Interviewer: The starting design is a 68-residue helical minibinder, and its target is a CarD family transcriptional regulator from Eubacteriales.

Target: MFQAGDVIVCGTHGVCRVECVGPLDGGGISRSGVEKGRIYYTLVPVYEKESVVFTPVDNQKIVIRPVLSREKALDLIDGMPTAEMLTITDEKRRETEYREALYACQAEALVKVLKTIYARRRTRLARGKKATDADSRYMKLAEDCLYGELAVSLGLERDQVRGFIRDRIGTAE

Starting binder: MSLLEKMLEVVKDAKSPKEFAKAFKKIRRILKKAEKEAERSGGGNKEYQKVKSMKPIPLFQLALKLKQ

Here is the predicted structure of the unmutated complex.
């Protein structure tokens, strides 16, 4: 269970700071039942300081996990050149596959999504085609989550992550 | 209407985490508006300090507590 001051990943909200842990109304909310006695995280996304997320500490529908350690972040980056792409056998399911990987909210899954989209952008450009709207949307979502987390793990500003990756493995794609 | 009364109005019907987050956004807007009005009026150091000391999360928690 995380404590106030911890920095964690919370689903597609990305990296968040735990501001407090406790009942939503100081101990008395929902006396009539549905949320009675339930303990919540109050989270503030690190990159959206004016936002708040309230989620039960036992929420089973959303991934809540520690941010990668520095060592694991470096291992992830070093593995990017050989990381697998998503296997998309049915084009009608492409967006669903992207979305499922995003909702898994694991750093490795985000790398797979990004590698898949980056490769597709390169292939489409070589054929004279633009990136699709879906690829652009999911690329941004995955980048925001992954690079936001890596920035925290590595002690970098978010806009420094792409350059760090490029310096370390020779490409940021 | 006082700042606290505005906040109580915002949270009075919120019952779910999503509704609480929406209410929190409104509270931040109310605080921003009050801060701008305090700066524009030049209502003295006291008024400005009062508005600047109002932190959104503690105020939201207070408003939830009081709506019971």
């Amino acid at each position: 269970m995380f404590q106030a001051g911890d920095v964690i990943v919370c689903g597609t909200h990305g990296v968040c700071r735990v501001e407090c842990v406790g009942p939503l109304d100081g101990g008395g909310i929902s006396r009539s039942g549905v949320e009675k006695g339930r303990i919540y995280y109050t989270l503030v996304p690190v990159y959206e300081k004016e936002s708040v997320v309230f989620t039960p500490v036992d929420n089973q529908k959303i991934v809540i996990r520690p941010v990668l350690s520095r060592e694991k972040a470096l291992d992830l980056i070093d593995g990017m050149p050989t990381a697998e792409m998503l296997t998309i056998t049915d084009e009608k399911r492409r967006e669903t596959e992207y979305r499922e990987a995003l909702y898994a909210c694991q750093a490795e899954a985000l790398v797979k999504v990004l590698k898949t989209i980056y490769a597709r952008r390169r292939t489409r450009l070589a054929r004279g085609k633009k990136a699709t709207d879906a690829d652009s949307r999911y690329m941004k979502l995955a980048e925001d989550c992954l690079y936001g987390e890596l920035a925290v793990s590595l002690g970098l500003e978010r806009d420094q992550v792409r350059g760090f990756i490029r310096d370390r493995i020779g490409t940021a794609e | 209407m006082s700042l606290l009364e505005k906040m109580l109005e915002v949270v009075k019907d919120a019952k779910s985490p999503k509704e609480f987050a929406k209410a929190f956004k409104k509270i931040r807007r109310i605080l921003k508006k009050a801060e701008k009005e305090a700066e524009r009026s030049g209502g003295g150091n006291k008024e400005y300090q009062k508005v600047k000391s109002m932190k959104p999360i503690p105020l939201f928690q207070l408003a939830l507590k009081l709506k019971q």

How does it sit?

Designer: It has no reliably predicted position, so I can't assign it contacts. Every structure, gain, loss and tie here is computed rather than measured.

Interviewer: Round one puts Lys15Arg in a binder loop, and Ala21Ser and Phe24Leu in helix 2. True or false: predicted binding improves.

Designer: False, it drops. Placement stays uncertain, and no single substitution can be blamed.

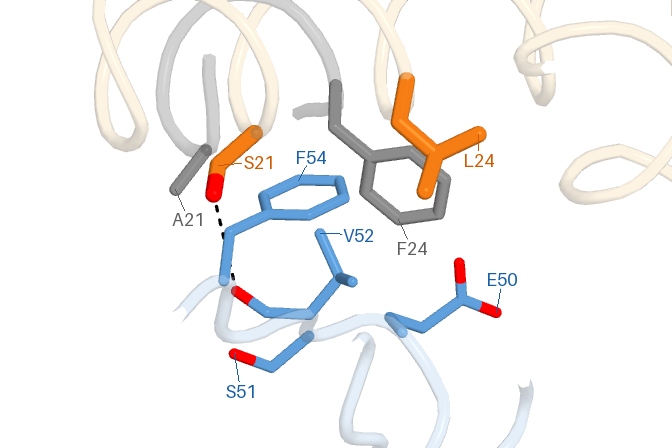
Phe24Leu and Ala21Ser near target Glu50, Ser51, Val52 and Phe54, with old side chains gray, new ones orange and target residues blue. Here and below, any dashes link polar atoms that lie close in one sampled model; the description keeps to bonds found in a majority of the models.

Interviewer: Do Phe20Ile, Ala21Phe and Arg28Asn, all in helix 2, qualify as an improvement?

Designer: They don't; predicted binding goes down, with no trustworthy contacts to explain it.

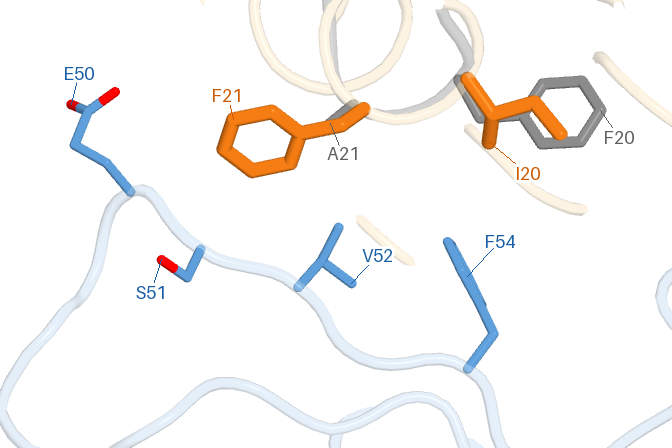
Ala21Phe and Phe20Ile near target Val52 and Phe54, with the old binder overlaid on the new pose.

Interviewer: What are Phe24Val and, in helix 4, Ile57Met likely to do?

Designer: Likely diminish binding. Both remain hydrophobic but change shape; without a settled placement, the cause is unclear.

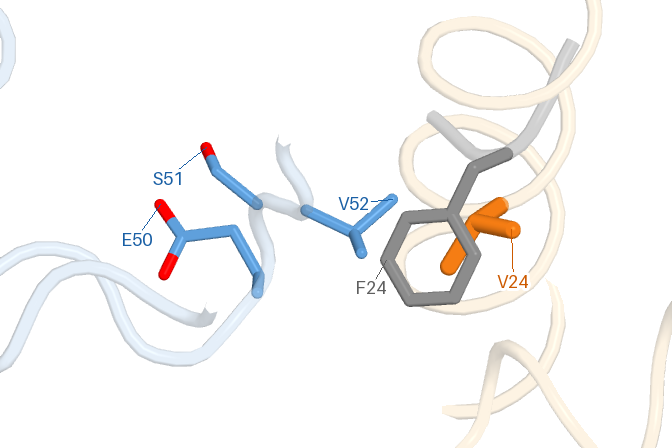
Phe24Val near target Glu50, Ser51 and Val52.

Interviewer: True or false: Ala21Phe alone beats the reference, our best design so far.

Designer: False, they tie in the prediction. The added bulk doesn't settle the binder.

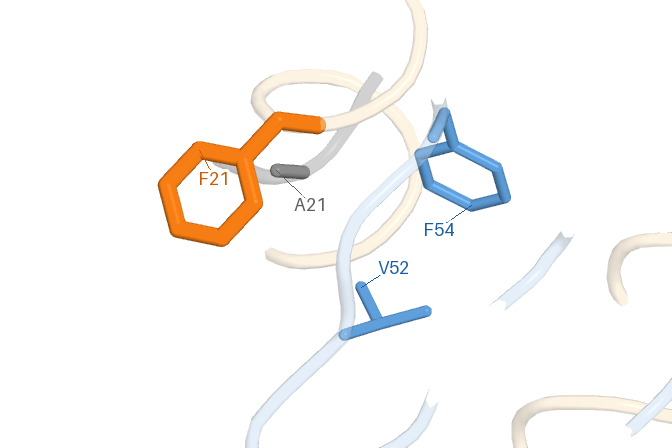
Ala21Phe near target Val52 and Phe54.

Interviewer: Glu35Gln removes a negative charge from helix 2. Does it make the cut?

Designer: No, predicted binding is flat, and the placement remains unresolved.

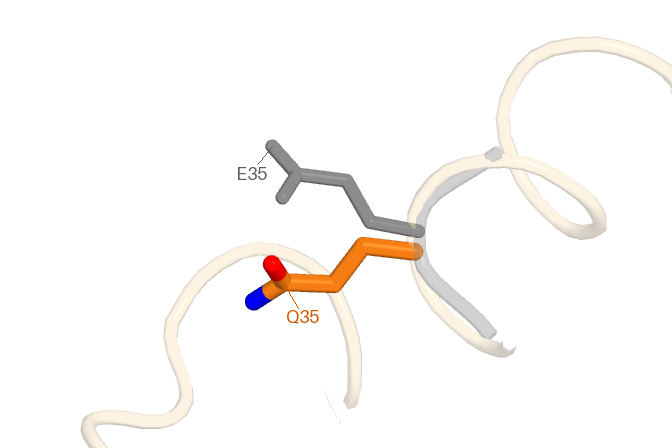
Glu35Gln, with the old binder overlaid on the new pose and no target residue close enough to draw.

Interviewer: What would Ala21Pro do?

Designer: Likely nothing. Proline can strain a helix, but a binder this poorly placed may hide that cost.

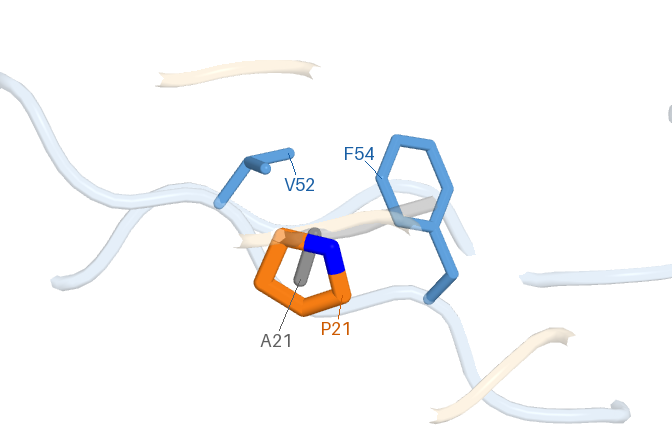
Ala21Pro near target Val52 and Phe54.

Interviewer: True or false: Phe20Ile and Ala21Phe, with Lys65Pro in helix 4, outperform the reference.

Designer: False, they are predicted to underperform. Both losing combinations with Phe20Ile make it a suspect, though it isn't isolated, and the binder is still unplaced.

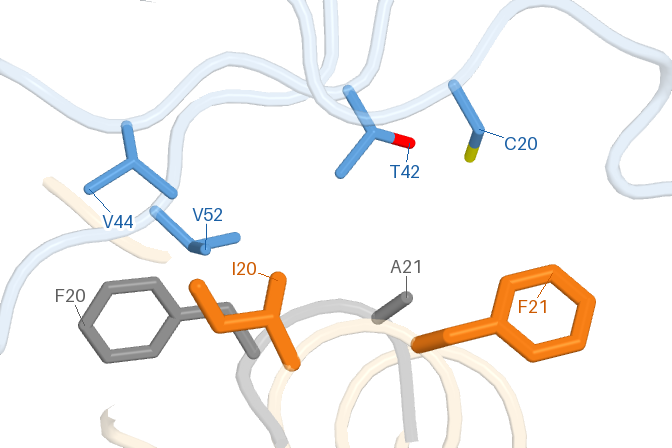
Phe20Ile and Ala21Phe near target Cys20, Thr42, Val44 and Val52, with the old binder overlaid on the new pose.

Interviewer: Does Lys65Arg earn a place?

Designer: It doesn't; modelled binding is level. The charge is preserved, and so is the uncertain placement.

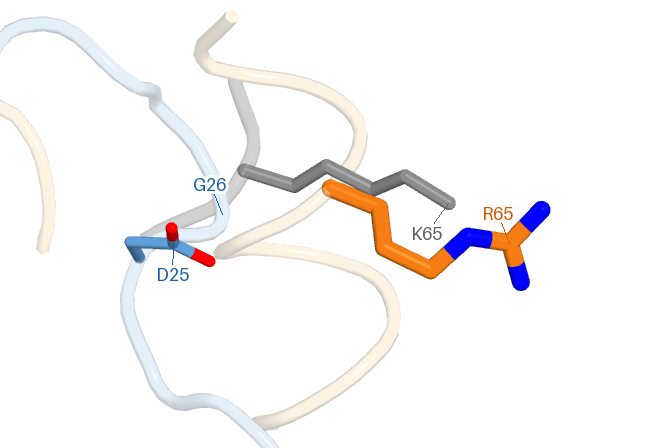
Lys65Arg near target Asp25 and Gly26.

Interviewer: What should I expect from Lys32Asn in helix 2?

Designer: Little predicted change. Losing this charge has no evident cost while the binder lacks a defined site.

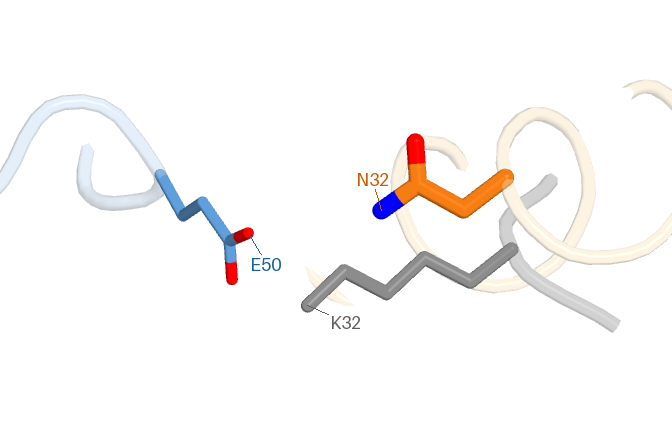
Lys32Asn near target Glu50.

Interviewer: True or false: Phe24Trp, Arg28Asn and Lys65His together come out ahead.

Designer: False, predicted binding falls. No dependable interface emerges to show why.

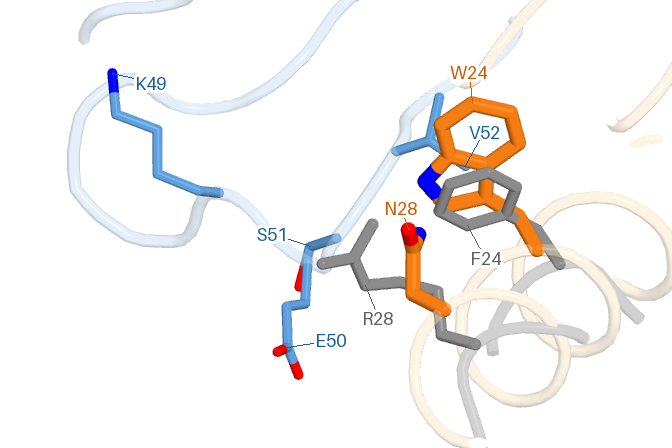
Phe24Trp and Arg28Asn near target Lys49, Glu50, Ser51 and Val52.

Interviewer: Would Phe24Tyr qualify?

Designer: It qualifies; predicted binding goes up, and this becomes the reference. The binder now has a credible position, with Tyr24 against the target's Glu50, Ser51 and Val52 loop. Tyrosine keeps the aromatic ring and adds a hydroxyl, which plausibly suits this partly polar surface.

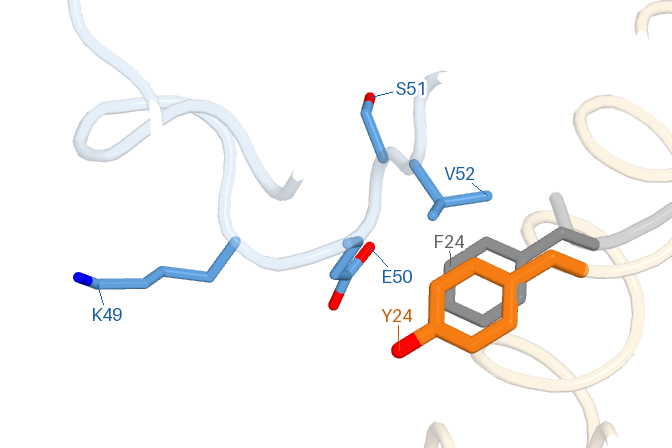
Phe24Tyr near target Lys49, Glu50, Ser51 and Val52.

Interviewer: Binder Arg28 hydrogen-bonds to the backbone of target Lys49 and rests against Glu50. What is Arg28Met likely to do?

Designer: Likely nothing, so Arg28 stays. Methionine keeps the Glu50 contact, while the hydrogen bond goes and binder Ile57 leaves target Val52. Packing by a long side chain may be enough here.

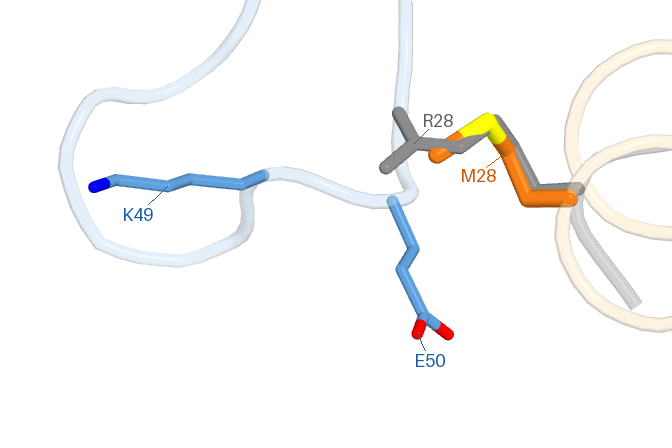
Arg28Met near target Lys49 and Glu50.

Interviewer: Binder Lys32 forms a salt bridge with target Glu50. True or false: Lys32Arg does better.

Designer: True, by prediction, and it joins the reference. The bridge persists, and arginine's broad guanidinium group may meet the carboxylate more favorably.

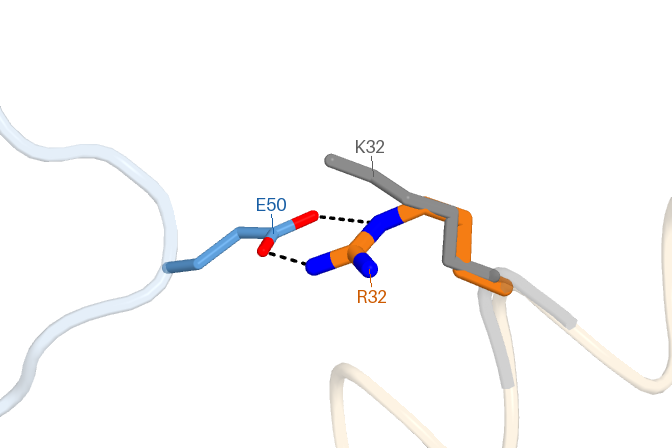
Lys32Arg near target Glu50.

Interviewer: Binder Lys15 grazes target Ile29, Gly33 and Val34. Is Lys15Glu worth keeping?

Designer: Not in this round; predicted binding is flat. Glu15 forms a salt bridge with target Arg31, but pairing charges between loops may gain little over leaving them in water.

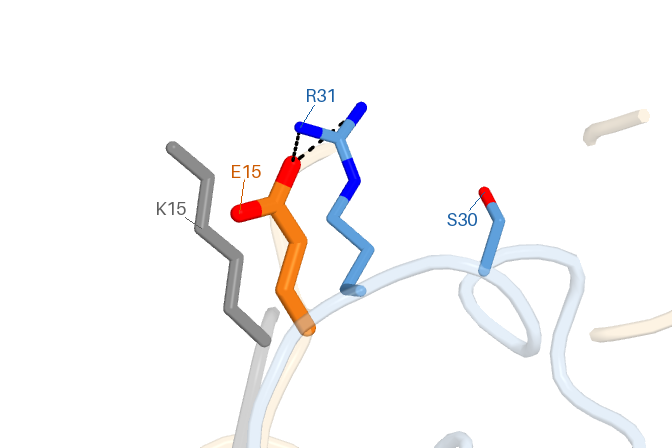
Lys15Glu near target Ser30 and Arg31.

Interviewer: Take Phe20Leu, Arg28Met and Lys67Arg together. Phe20 contacts target Leu24, Ile29, Val34 and Phe54, Arg28 engages Lys49 and Glu50, and Lys67 in helix 4 has no lasting partner. The likely effect?

Designer: Likely enhanced binding, so all three carry forward. Leu20 retains only Phe54, Met28 retains Glu50, Arg67 brushes Ile29, and binder Ile57 loses Val52. These sparser contacts don't explain the gain. Arg28Met was neutral earlier, but credit belongs to the combination.

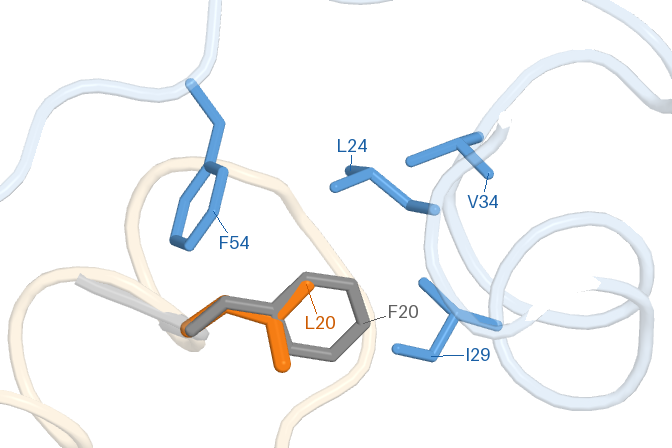
Phe20Leu near target Leu24, Ile29, Val34 and Phe54.

Interviewer: Now Ser16Thr, Met28Arg and Gln49Glu. Binder loop residue Ser16 skims target Gly33, Met28 lies against Glu50, and Gln49 in helix 3 makes no steady contact. True or false: this beats the reference.

Designer: False, a predicted tie, so the reference stands. Thr16 skims target Ser32, Arg28 regains the Lys49 backbone bond, and binder Glu49 stays unengaged. Ile57 trades target Glu19 for Val52. Again, that hydrogen bond seems optional.

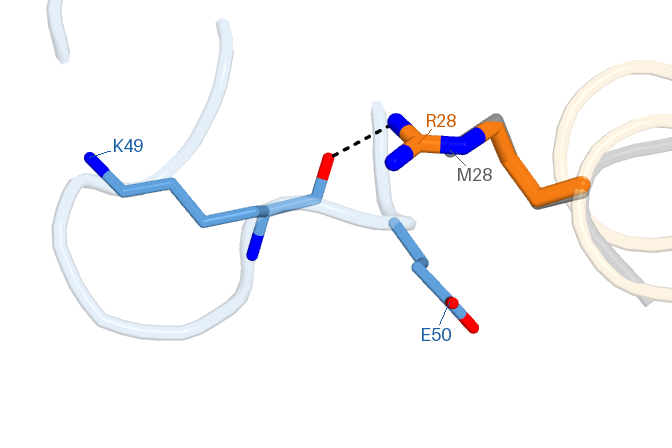
Met28Arg near target Lys49 and Glu50.

Interviewer: Consider Tyr24Val, Phe60Tyr and Gln61Asn. Tyr24 covers target Glu50 through Val52; from helix 4, Phe60 meets Phe54 and Gln61 grazes Cys20. Do they qualify?

Designer: They don't; predicted binding falls sharply. Val24 reaches only Val52, and neither Tyr60 nor Asn61 holds a contact. The binder shifts, moving its Pro17 from target Phe54 to Leu24. Losing two aromatic contacts is a plausible cause, though their shares can't be separated.

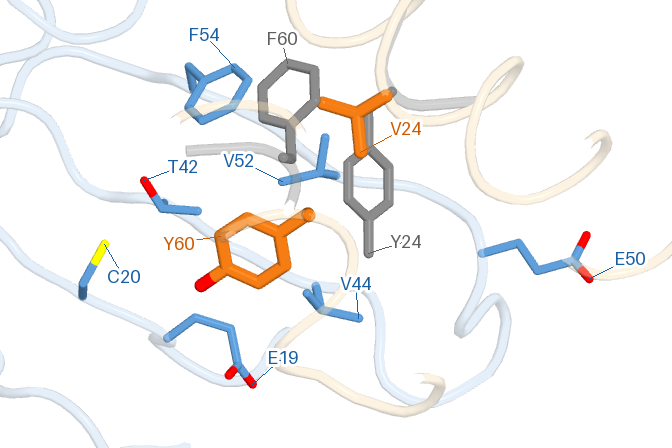
Tyr24Val and Phe60Tyr near target Glu50, Val52 and Phe54.

Interviewer: What about Lys15Glu with Ala63Val? Lys15 now rests on target Ser32, while Ala63 in helix 4 has no regular partner.

Designer: Likely an enhancement of binding, and both are kept. Glu15 packs against target Arg31, Val63 stays unengaged, and binder Pro17 loses Phe54. Valine might improve the binder's own packing, but Lys15Glu's earlier tie came on a different reference, so neither gets sole credit.

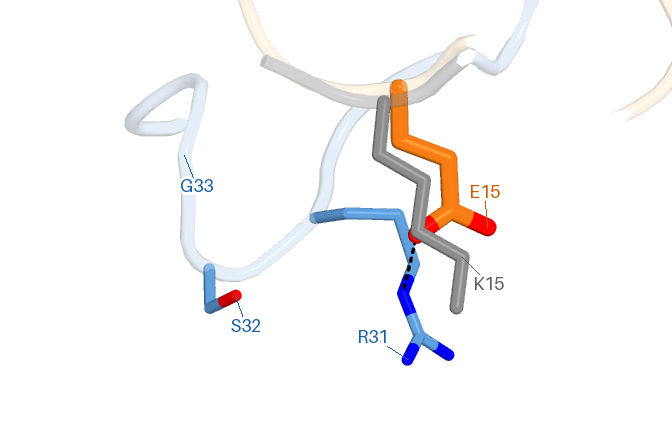
Lys15Glu near target Arg31, Ser32 and Gly33.

Interviewer: Which design is best overall?

Designer: That one, carrying Lys15Glu, Phe20Leu, Phe24Tyr, Arg28Met, Lys32Arg, Ala63Val and Lys67Arg. It is predicted to bind far better than the start, with a confidently modelled interface.

Final binder: MSLLEKMLEVVKDAESPKELAKAYKKIMRILRKAEKEAERSGGGNKEYQKVKSMKPIPLFQLVLKLRQ

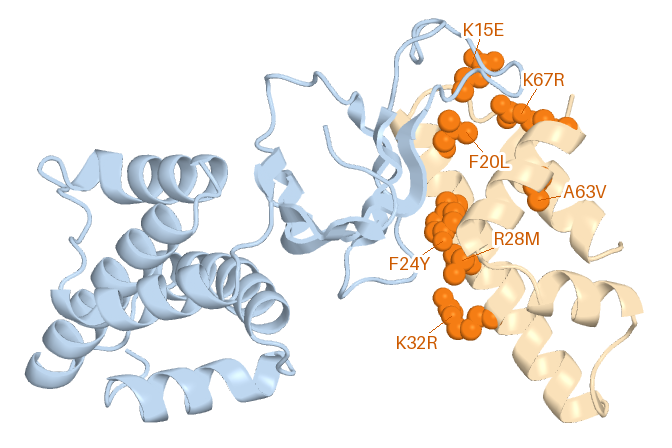
The whole final complex, target pale blue and binder pale orange, with side chains that differ from the start as orange spheres.

Interviewer: What does this target want from a binder?

Designer: The predictions favor hydrophobic cover for target Val52 and Phe54, with polar chemistry alongside. Binder Leu20, Ala21 and Phe60 gather around Phe54, and Ala21 also meets Val52. Pro17 rests on target Val34 and Tyr40, and Ile57 on Glu19, Thr42 and Val44.

The clearest preferences are tyrosine at binder position 24, across the Glu50 to Val52 loop, and arginine at 32, paired with Glu50. Position 28 accepts a long side chain, methionine or arginine. Glu15 lies against target Arg31, though its own benefit is uncertain.

The predictions discourage shrinking Tyr24 while making Phe60 more polar. Isoleucine at 20 and asparagine at 28 also warrant caution, though they appear only in combinations. Avoid assuming that an extra salt bridge or hydrogen bond will strengthen predicted binding.